Student: What stands out at this site is an arginine in a target loop, right beside a proline. The target is an Fe/B12 periplasmic-binding domain-containing protein from Nitrospirota, and the design is a 68-residue minibinder.

Target: MTEAMRGRVRTLSSRLEGLQRPRVLYILNSQPLITVGPGSFIHHLIEVAGGDNIATDAHAPYPRINMEDVLRKNPEYILFPVGRFEGIPQDEQDSWKRWTDLSAVRHGRLYQIPSDLLNRPGPRVIDGLELLARTFHPEIFSDRQDAR

Starting binder: SSEEEFEKALKEAKKVISSAKSAKEAFDAFDKFTEEHSKKFGNIPLKIIFYYVLGDELSKVVNPEFFQ

Computed backbone of the complex, before any changes:
């Protein structure tokens, strides 16, 4: 990681300090339902980006999770990776909307994330980290986005 | 069996990536193994797990600060 990349991470971390950390579910696969957990790189990216991964208490990097756990933990953001090896069909993504008790569903916070930004680390991984942070904390980026 | 083949392929790819002496070498190994094995595993969860596990190994080499 270059010094410029470290500077971007430090700036982001400073801006996220003290903010509430929304609950996040990252969906690798729908059936069986598989997510990211401790020991995985993406779990760490979610945490650094100021999210609270609902699978943070899991004992595996790619745990299976059941729908009862998802409902109990009530994620505020649901992320669908899109890339070479994943791409949950749109109708499957839309079926999540039936879970109207989930905060993410009530507030329409279902996002597609380009997985190459997250899984092939390099300069592009910091772009992925900033995208996640902007998704979880849009208020801290609104003035820059509006500046065009 | 296919499970034995998966585990053997995964172990080999992890070893090559973790032994890389430069970021370029680690990226090249990642690209090679993900492409080589993407067609080998017909089961979608196995393909995804293979890809993500190799991404973790790559990240340990090129972005170790995220694993502290």

Tutor: That pair is the target's Arg120 and Pro121. The binder's second helix meets Arg120 and the target's Phe85, while its third helix and tail reach the target's Tyr62 and Phe41. All structures and binding effects here are a model's predictions, presumably reasonable but unmeasured. Each mutant is compared with the template, the best design so far.

Student: How do you rate valine 62 to threonine in the binder?

Tutor: Very harmful, most likely. Val62, on the third helix, rests against the target's Pro121, and the mutant cannot be placed reliably. Threonine has a similar shape, but its hydroxyl may suit that nonpolar ring poorly.

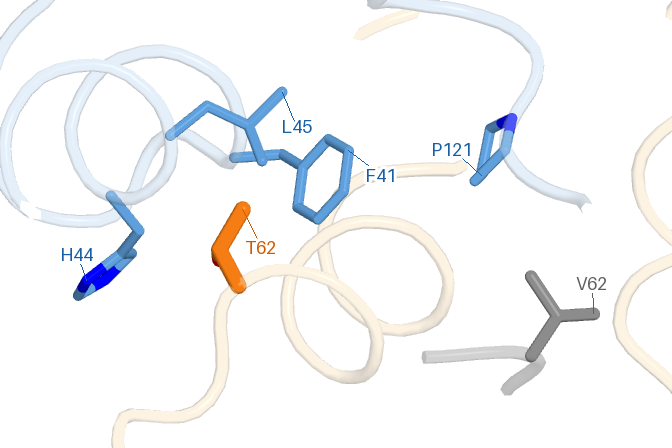
Valine 62 to threonine, overlaid on the template's pose near target Phe41, His44 and Pro121, with the old side chain gray, the new orange and target residues blue. Each close-up shows one of several predicted models, with close polar atoms joined by dashes; the text counts only contacts that most of the models share.

Student: Is the mutant with threonine 34 to serine and asparagine 63 to glutamate predicted to bind more strongly?

Tutor: No, far more weakly. The binder's Thr34 touches the target's Phe85, and Asn63 in the tail touches the target's Pro121. The new arrangement is uncertain, so either the lost methyl or the added charge could be responsible.

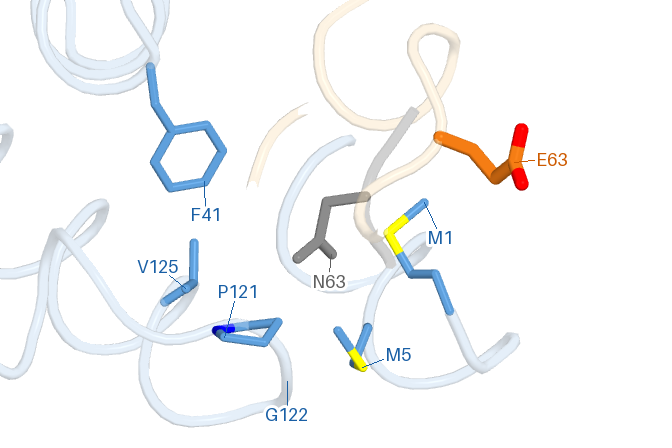
Asparagine 63 to glutamate, with target Met1, Phe41 and Pro121.

Student: Do phenylalanine 27 to tryptophan and glutamate 65 to arginine leave binding unchanged?

Tutor: No, predicted binding goes down, with no dependable pose. The binder's Phe27, on the second helix, lies against the target's Arg120 and Pro121, and its Glu65 forms a salt bridge with the target's Arg6. Tryptophan may crowd the loop, or arginine may repel Arg6.

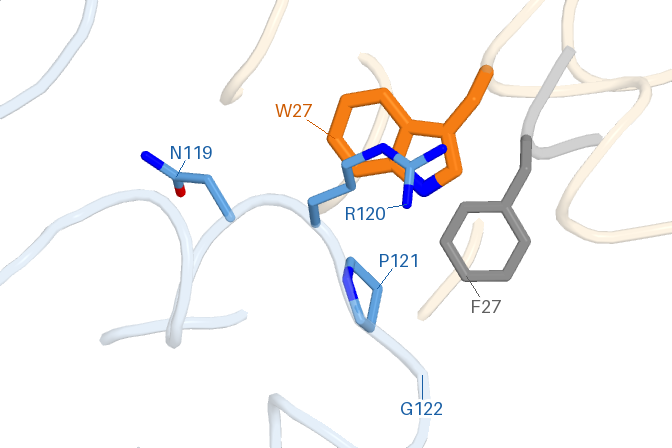
Phenylalanine 27 to tryptophan, overlaid on the template's pose beside target Arg120 and Pro121.

Student: How about valine 62 to isoleucine?

Tutor: Most likely very harmful. The valine's contact with the target's Pro121 gives way to an unreliable placement. Isoleucine is nonpolar, so polarity cannot explain both edits here. I infer a snug space that suits valine in both size and chemistry.

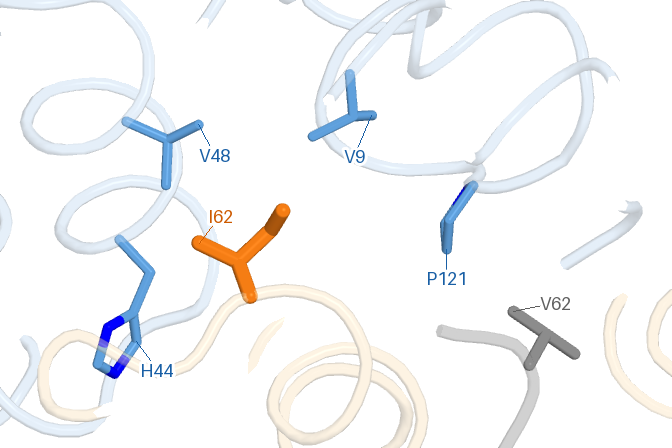
Valine 62 to isoleucine, overlaid on the template's pose among target Val9, His44, Val48 and Pro121.

Student: Do aspartate 31 to glutamate and phenylalanine 67 to isoleucine strengthen binding?

Tutor: No, it is predicted to weaken. The binder's Asp31 pairs with the target's Arg120, and Phe67 in the tail covers the target's Ser40 and Phe41. A longer acid or a lost ring might spoil the fit, but the mutant's pose is too uncertain to say.

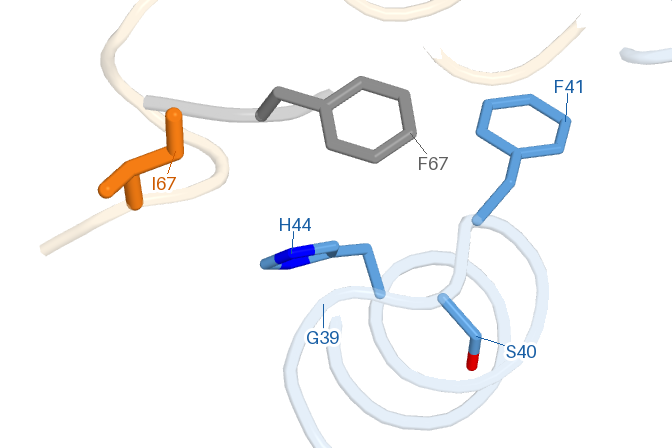
Phenylalanine 67 to isoleucine, overlaid on the template's pose near target Ser40, Phe41 and His44.

Student: Does isoleucine 44 to serine leave binding as it is?

Tutor: No, predicted binding rises sharply, and this becomes the template. The binder's Ile44, in the loop before the third helix, only grazes the target's Asn29, and serine makes no lasting contact. Elsewhere, the binder's Phe27 gains the target's Gly122 and its Ile48 gains the target's Glu86. Perhaps a small polar residue lets the helices settle better, since serine just before a helix can stabilize its start.

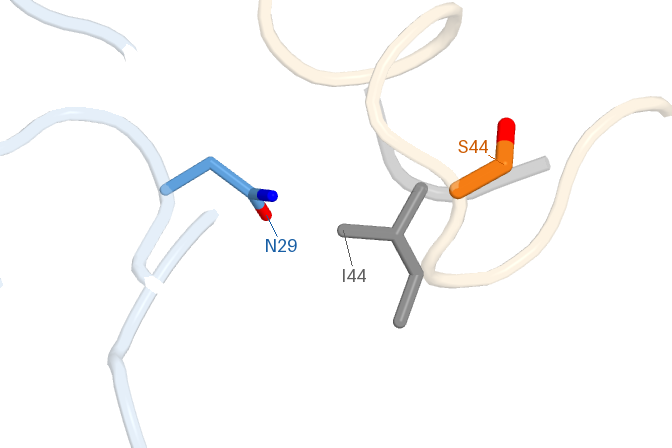
Isoleucine 44 to serine, with target Asn29.

Student: How would you rate tyrosine 51 to phenylalanine?

Tutor: Harmful, most likely. The binder's Tyr51, on the third helix, lies against the target's Phe85, Glu86 and Asn119, hydrogen bonding to Asp116 and, through backbone, to Asn119. Phenylalanine keeps only the packing against Phe85 and Asn119, suggesting that the hydroxyl helps seat the ring in this partly polar patch.

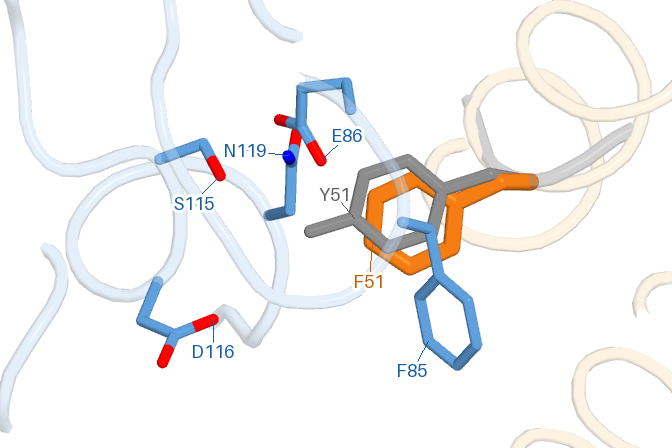
Tyrosine 51 to phenylalanine, with target Phe85, Glu86, Asp116 and Asn119.

Student: Is the glutamate 35 to lysine mutant expected to bind more strongly?

Tutor: No, much more weakly. The binder's Glu35 just brushes the target's Arg84 and Phe85, and lysine keeps hold of neither. The binder's Phe30 also loses the target's Arg120, and its Tyr51 loses the bond to Asp116. A positive charge near Arg84 may push the second helix away.

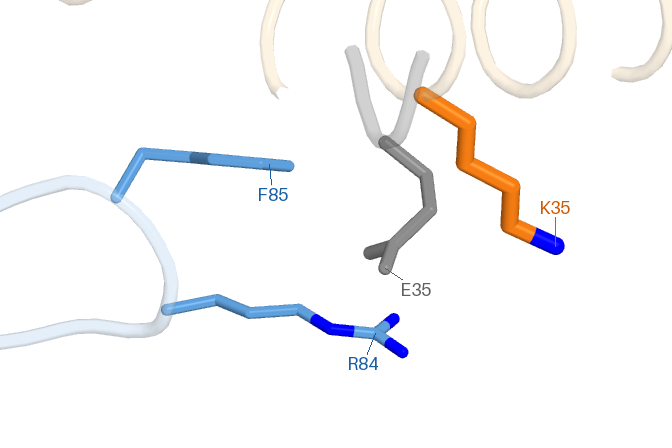
Glutamate 35 to lysine, with target Arg84 and Phe85.

Student: Is binding unchanged by aspartate 31 to threonine?

Tutor: No, it drops steeply in the prediction. Short, neutral threonine cannot replace the salt bridge to the target's Arg120, and the binder's Phe27 and Phe30 lose that arginine too. The aspartate probably holds it where those rings can reach it.

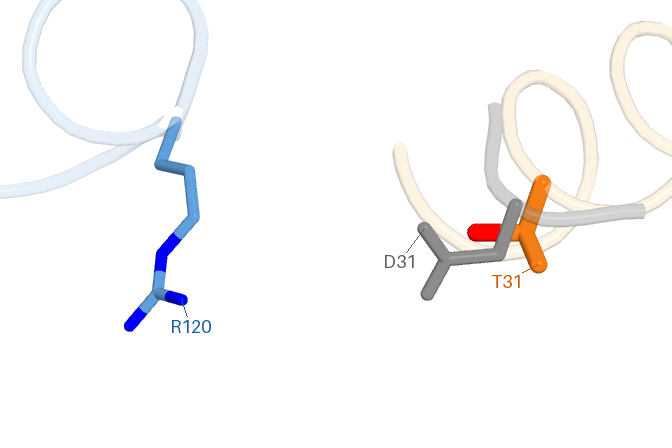
Aspartate 31 to threonine, with target Arg120.

Student: What is your rating for phenylalanine 27 to glutamate together with tyrosine 51 to phenylalanine?

Tutor: Likely harmful. The binder's Phe27 covers the target's Arg120, Pro121 and Gly122, whereas glutamate only skims Pro121. Phe51 keeps the tyrosine's packing but loses its hydrogen bonds to the target's Asp116 and Asn119. Both losses could contribute.

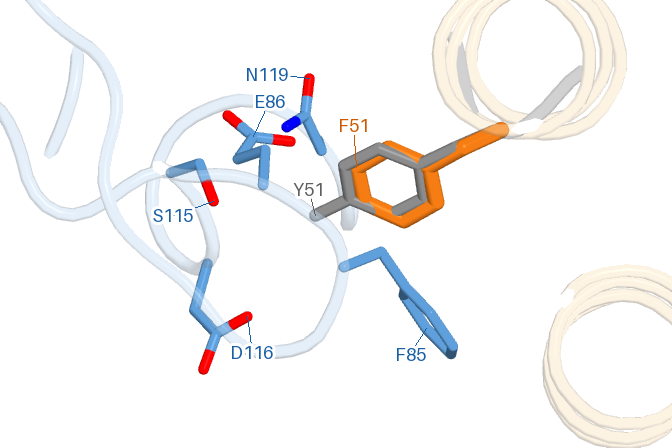
Tyrosine 51 to phenylalanine in the double mutant, with target Phe85, Glu86, Asp116 and Asn119.

Student: Does phenylalanine 27 to glutamate alone give stronger binding?

Tutor: No, predicted binding is far weaker. Glutamate again hardly reaches the target's Pro121, and the binder's Leu58 loses the target's Arg120. This template seems to rely on the ring covering that loop. The contacts don't explain why the double mutant suffers less.

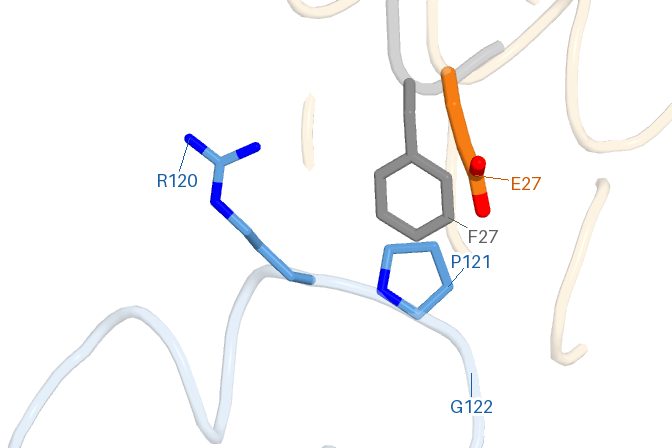
Phenylalanine 27 to glutamate, with target Arg120, Pro121 and Gly122.

Student: Do glycine 55 to serine and serine 59 to valine leave binding unchanged?

Tutor: No, predicted binding goes up, and both edits enter the template. On the binder's third helix, Gly55 scarcely meets the target's Asn119, whereas serine rests against it and hydrogen bonds to its backbone. Ser59 touches the target's Phe41, and valine spans both Phe41 and Pro121. The binder's Tyr52 also gains a bond to Asn119, while Tyr51 loses its backbone bond there. Each new side chain seems matched to its surroundings, but neither can take sole credit.

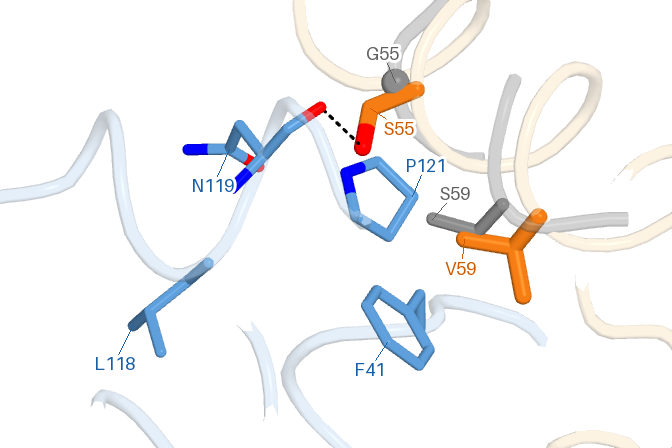
Glycine 55 to serine and serine 59 to valine, with target Phe41, Asn119 and Pro121.

Student: How do you rate tyrosine 52 to phenylalanine with aspartate 56 to tyrosine?

Tutor: Very harmful, most likely. The binder's Tyr52 nestles among the target's Leu28, Ile42 and Tyr62 and hydrogen bonds to Tyr26, Glu86 and Asn119. The binder's Asp56 bonds to the target's Tyr62 and the backbone of Phe41. No trustworthy pose emerges, and either removing the hydroxyl or replacing a small acid with a bulky ring could disrupt that network.

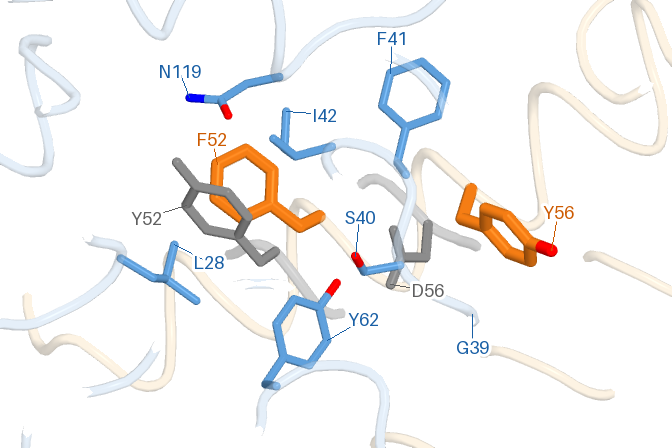
Tyrosine 52 to phenylalanine and aspartate 56 to tyrosine, with target Leu28, Phe41, Ile42, Tyr62 and Asn119.

Student: Should leucine 58 to asparagine bind more strongly?

Tutor: No, it is predicted to bind far more weakly. The binder's Leu58 leans on the target's Pro121, and the mutant's position is unresolved. A polar amide is probably a poor partner for the proline ring, and asparagine may also weaken the helix.

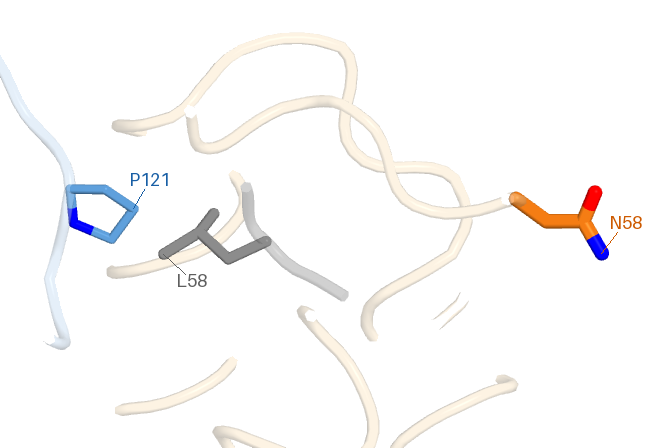
Leucine 58 to asparagine, overlaid on the template's pose beside target Pro121.

Student: Does binding stay the same with aspartate 31 to arginine and tyrosine 52 to phenylalanine?

Tutor: No, predicted binding falls greatly, and the placement is unreliable. The binder's Asp31 pairs with the target's Arg120, which arginine would presumably repel. Phe52 lacks the hydroxyl for bonding to the target's Tyr26, Glu86 and Asn119. Their separate costs are unknown.

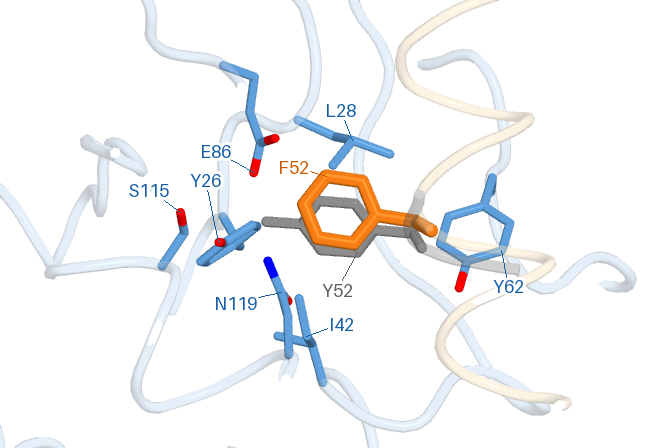
Tyrosine 52 to phenylalanine, with target Tyr26, Leu28, Tyr62, Glu86 and Asn119.

Student: How do you rate phenylalanine 27 to glutamate with isoleucine 48 to valine?

Tutor: Beneficial, most likely, and both edits join the template. The binder's Glu27 gives up the ring's hold on the target's Arg120 loop, while Val48 keeps the target's Leu28 but loses Glu86. The binder's Lys47, Val62 and Asn63 gain the target's Phe85, Pro121 and Met1 respectively, though Tyr51 loses its bond to Asp116.

Student: Doesn't that conflict with Glu27 on its own?

Tutor: That comparison uses a template without Ser55 and Val59. They may make the ring dispensable, or the smaller Val48 may let the binder reseat. The contacts don't settle it.

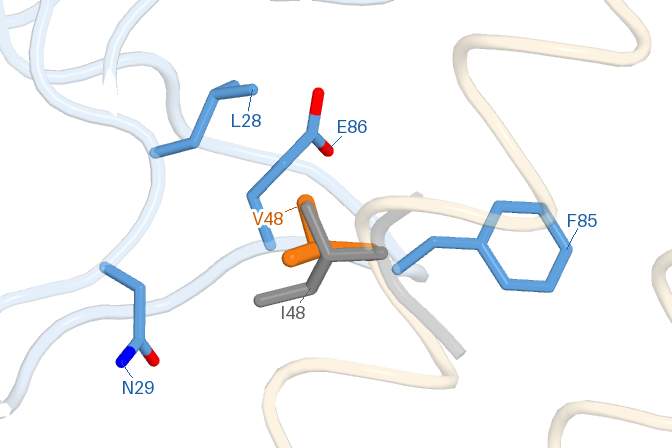
Isoleucine 48 to valine, with target Leu28, Asn29, Phe85 and Glu86.

Student: Is the leucine 46 to tyrosine mutant predicted to bind more strongly?

Tutor: No, it appears comparable, so the template stays. At this position early in the binder's third helix, neither side chain consistently reaches the target, which probably explains the tolerance.

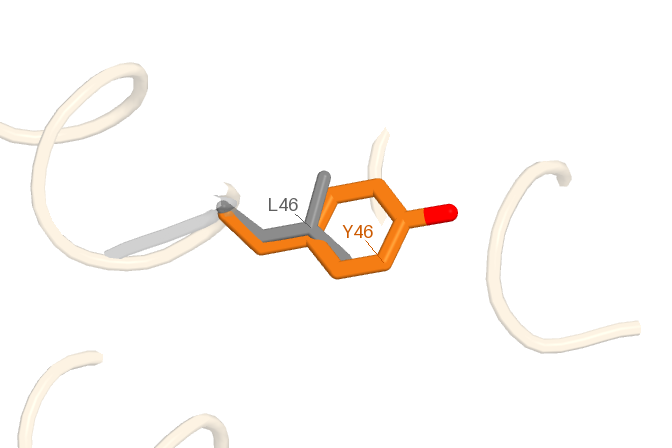
Leucine 46 to tyrosine, with no target residue close enough to draw.

Student: Do phenylalanine 30 to leucine and phenylalanine 66 to methionine leave binding unchanged?

Tutor: Yes, predicted binding is about the same, and neither edit is kept. The binder's Leu30 largely loses the ring's contact with the target's Arg120, but Glu27 gains a salt bridge there, perhaps compensating. In the tail, Met66 preserves the packing against the target's Met1, Phe41, Val125 and Ile126 and the backbone bond to His44, so a flexible nonpolar chain seems sufficient.

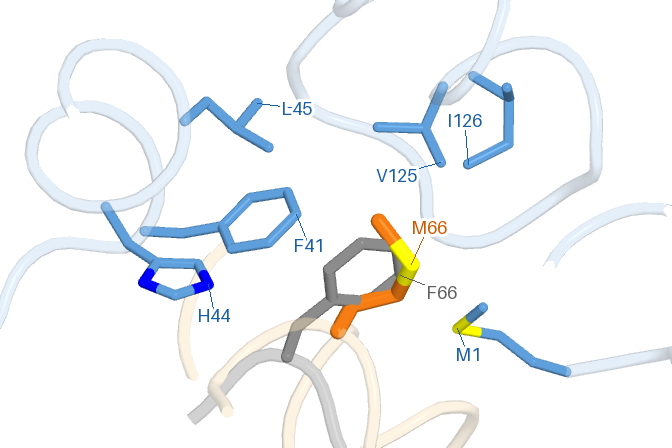
Phenylalanine 66 to methionine, with target Met1, Phe41, His44, Val125 and Ile126.

Student: Which design is best overall?

Tutor: The one carrying Glu27, Ser44, Val48, Ser55 and Val59. Its interface is confidently modelled, and it is predicted to bind far better than the start.

Final binder: SSEEEFEKALKEAKKVISSAKSAKEAEDAFDKFTEEHSKKFGNSPLKVIFYYVLSDELVKVVNPEFFQ

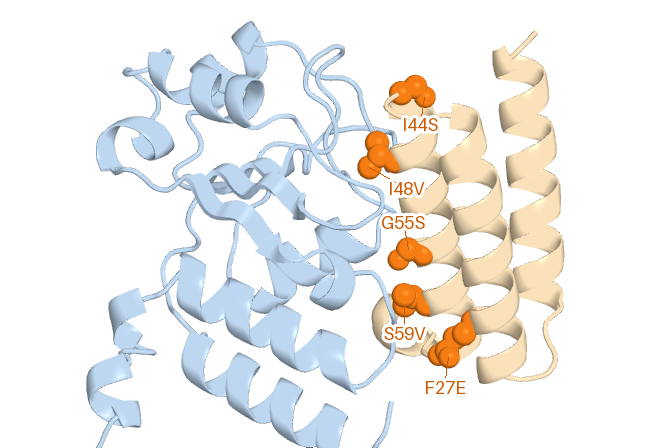
The final complex, with the target pale blue, the binder pale orange and side chains that differ from the start as orange spheres.

Student: So what does this target want from a binder?

Tutor: The predictions favor acids facing its arginines, with the binder's Asp31 at Arg120 and Glu35 at Arg84. Around the target's Pro121 and Phe41, they favor well-fitted nonpolar side chains: the binder's Leu58, Val62 and probably Val59, with phenylalanine or methionine at 66.

In the polar center, they favor the binder's Tyr51 and probably Tyr52, Ser55 and Asp56, though those three are only ever edited in pairs. Serine is preferred to isoleucine at binder position 44, position 46 has some freedom, and the best choice at 27 depends on the rest of the design.

They argue against removing the charge at binder position 31, reversing it at 35, dropping the hydroxyl at 51, putting a polar residue at 58 or 62, or enlarging 62.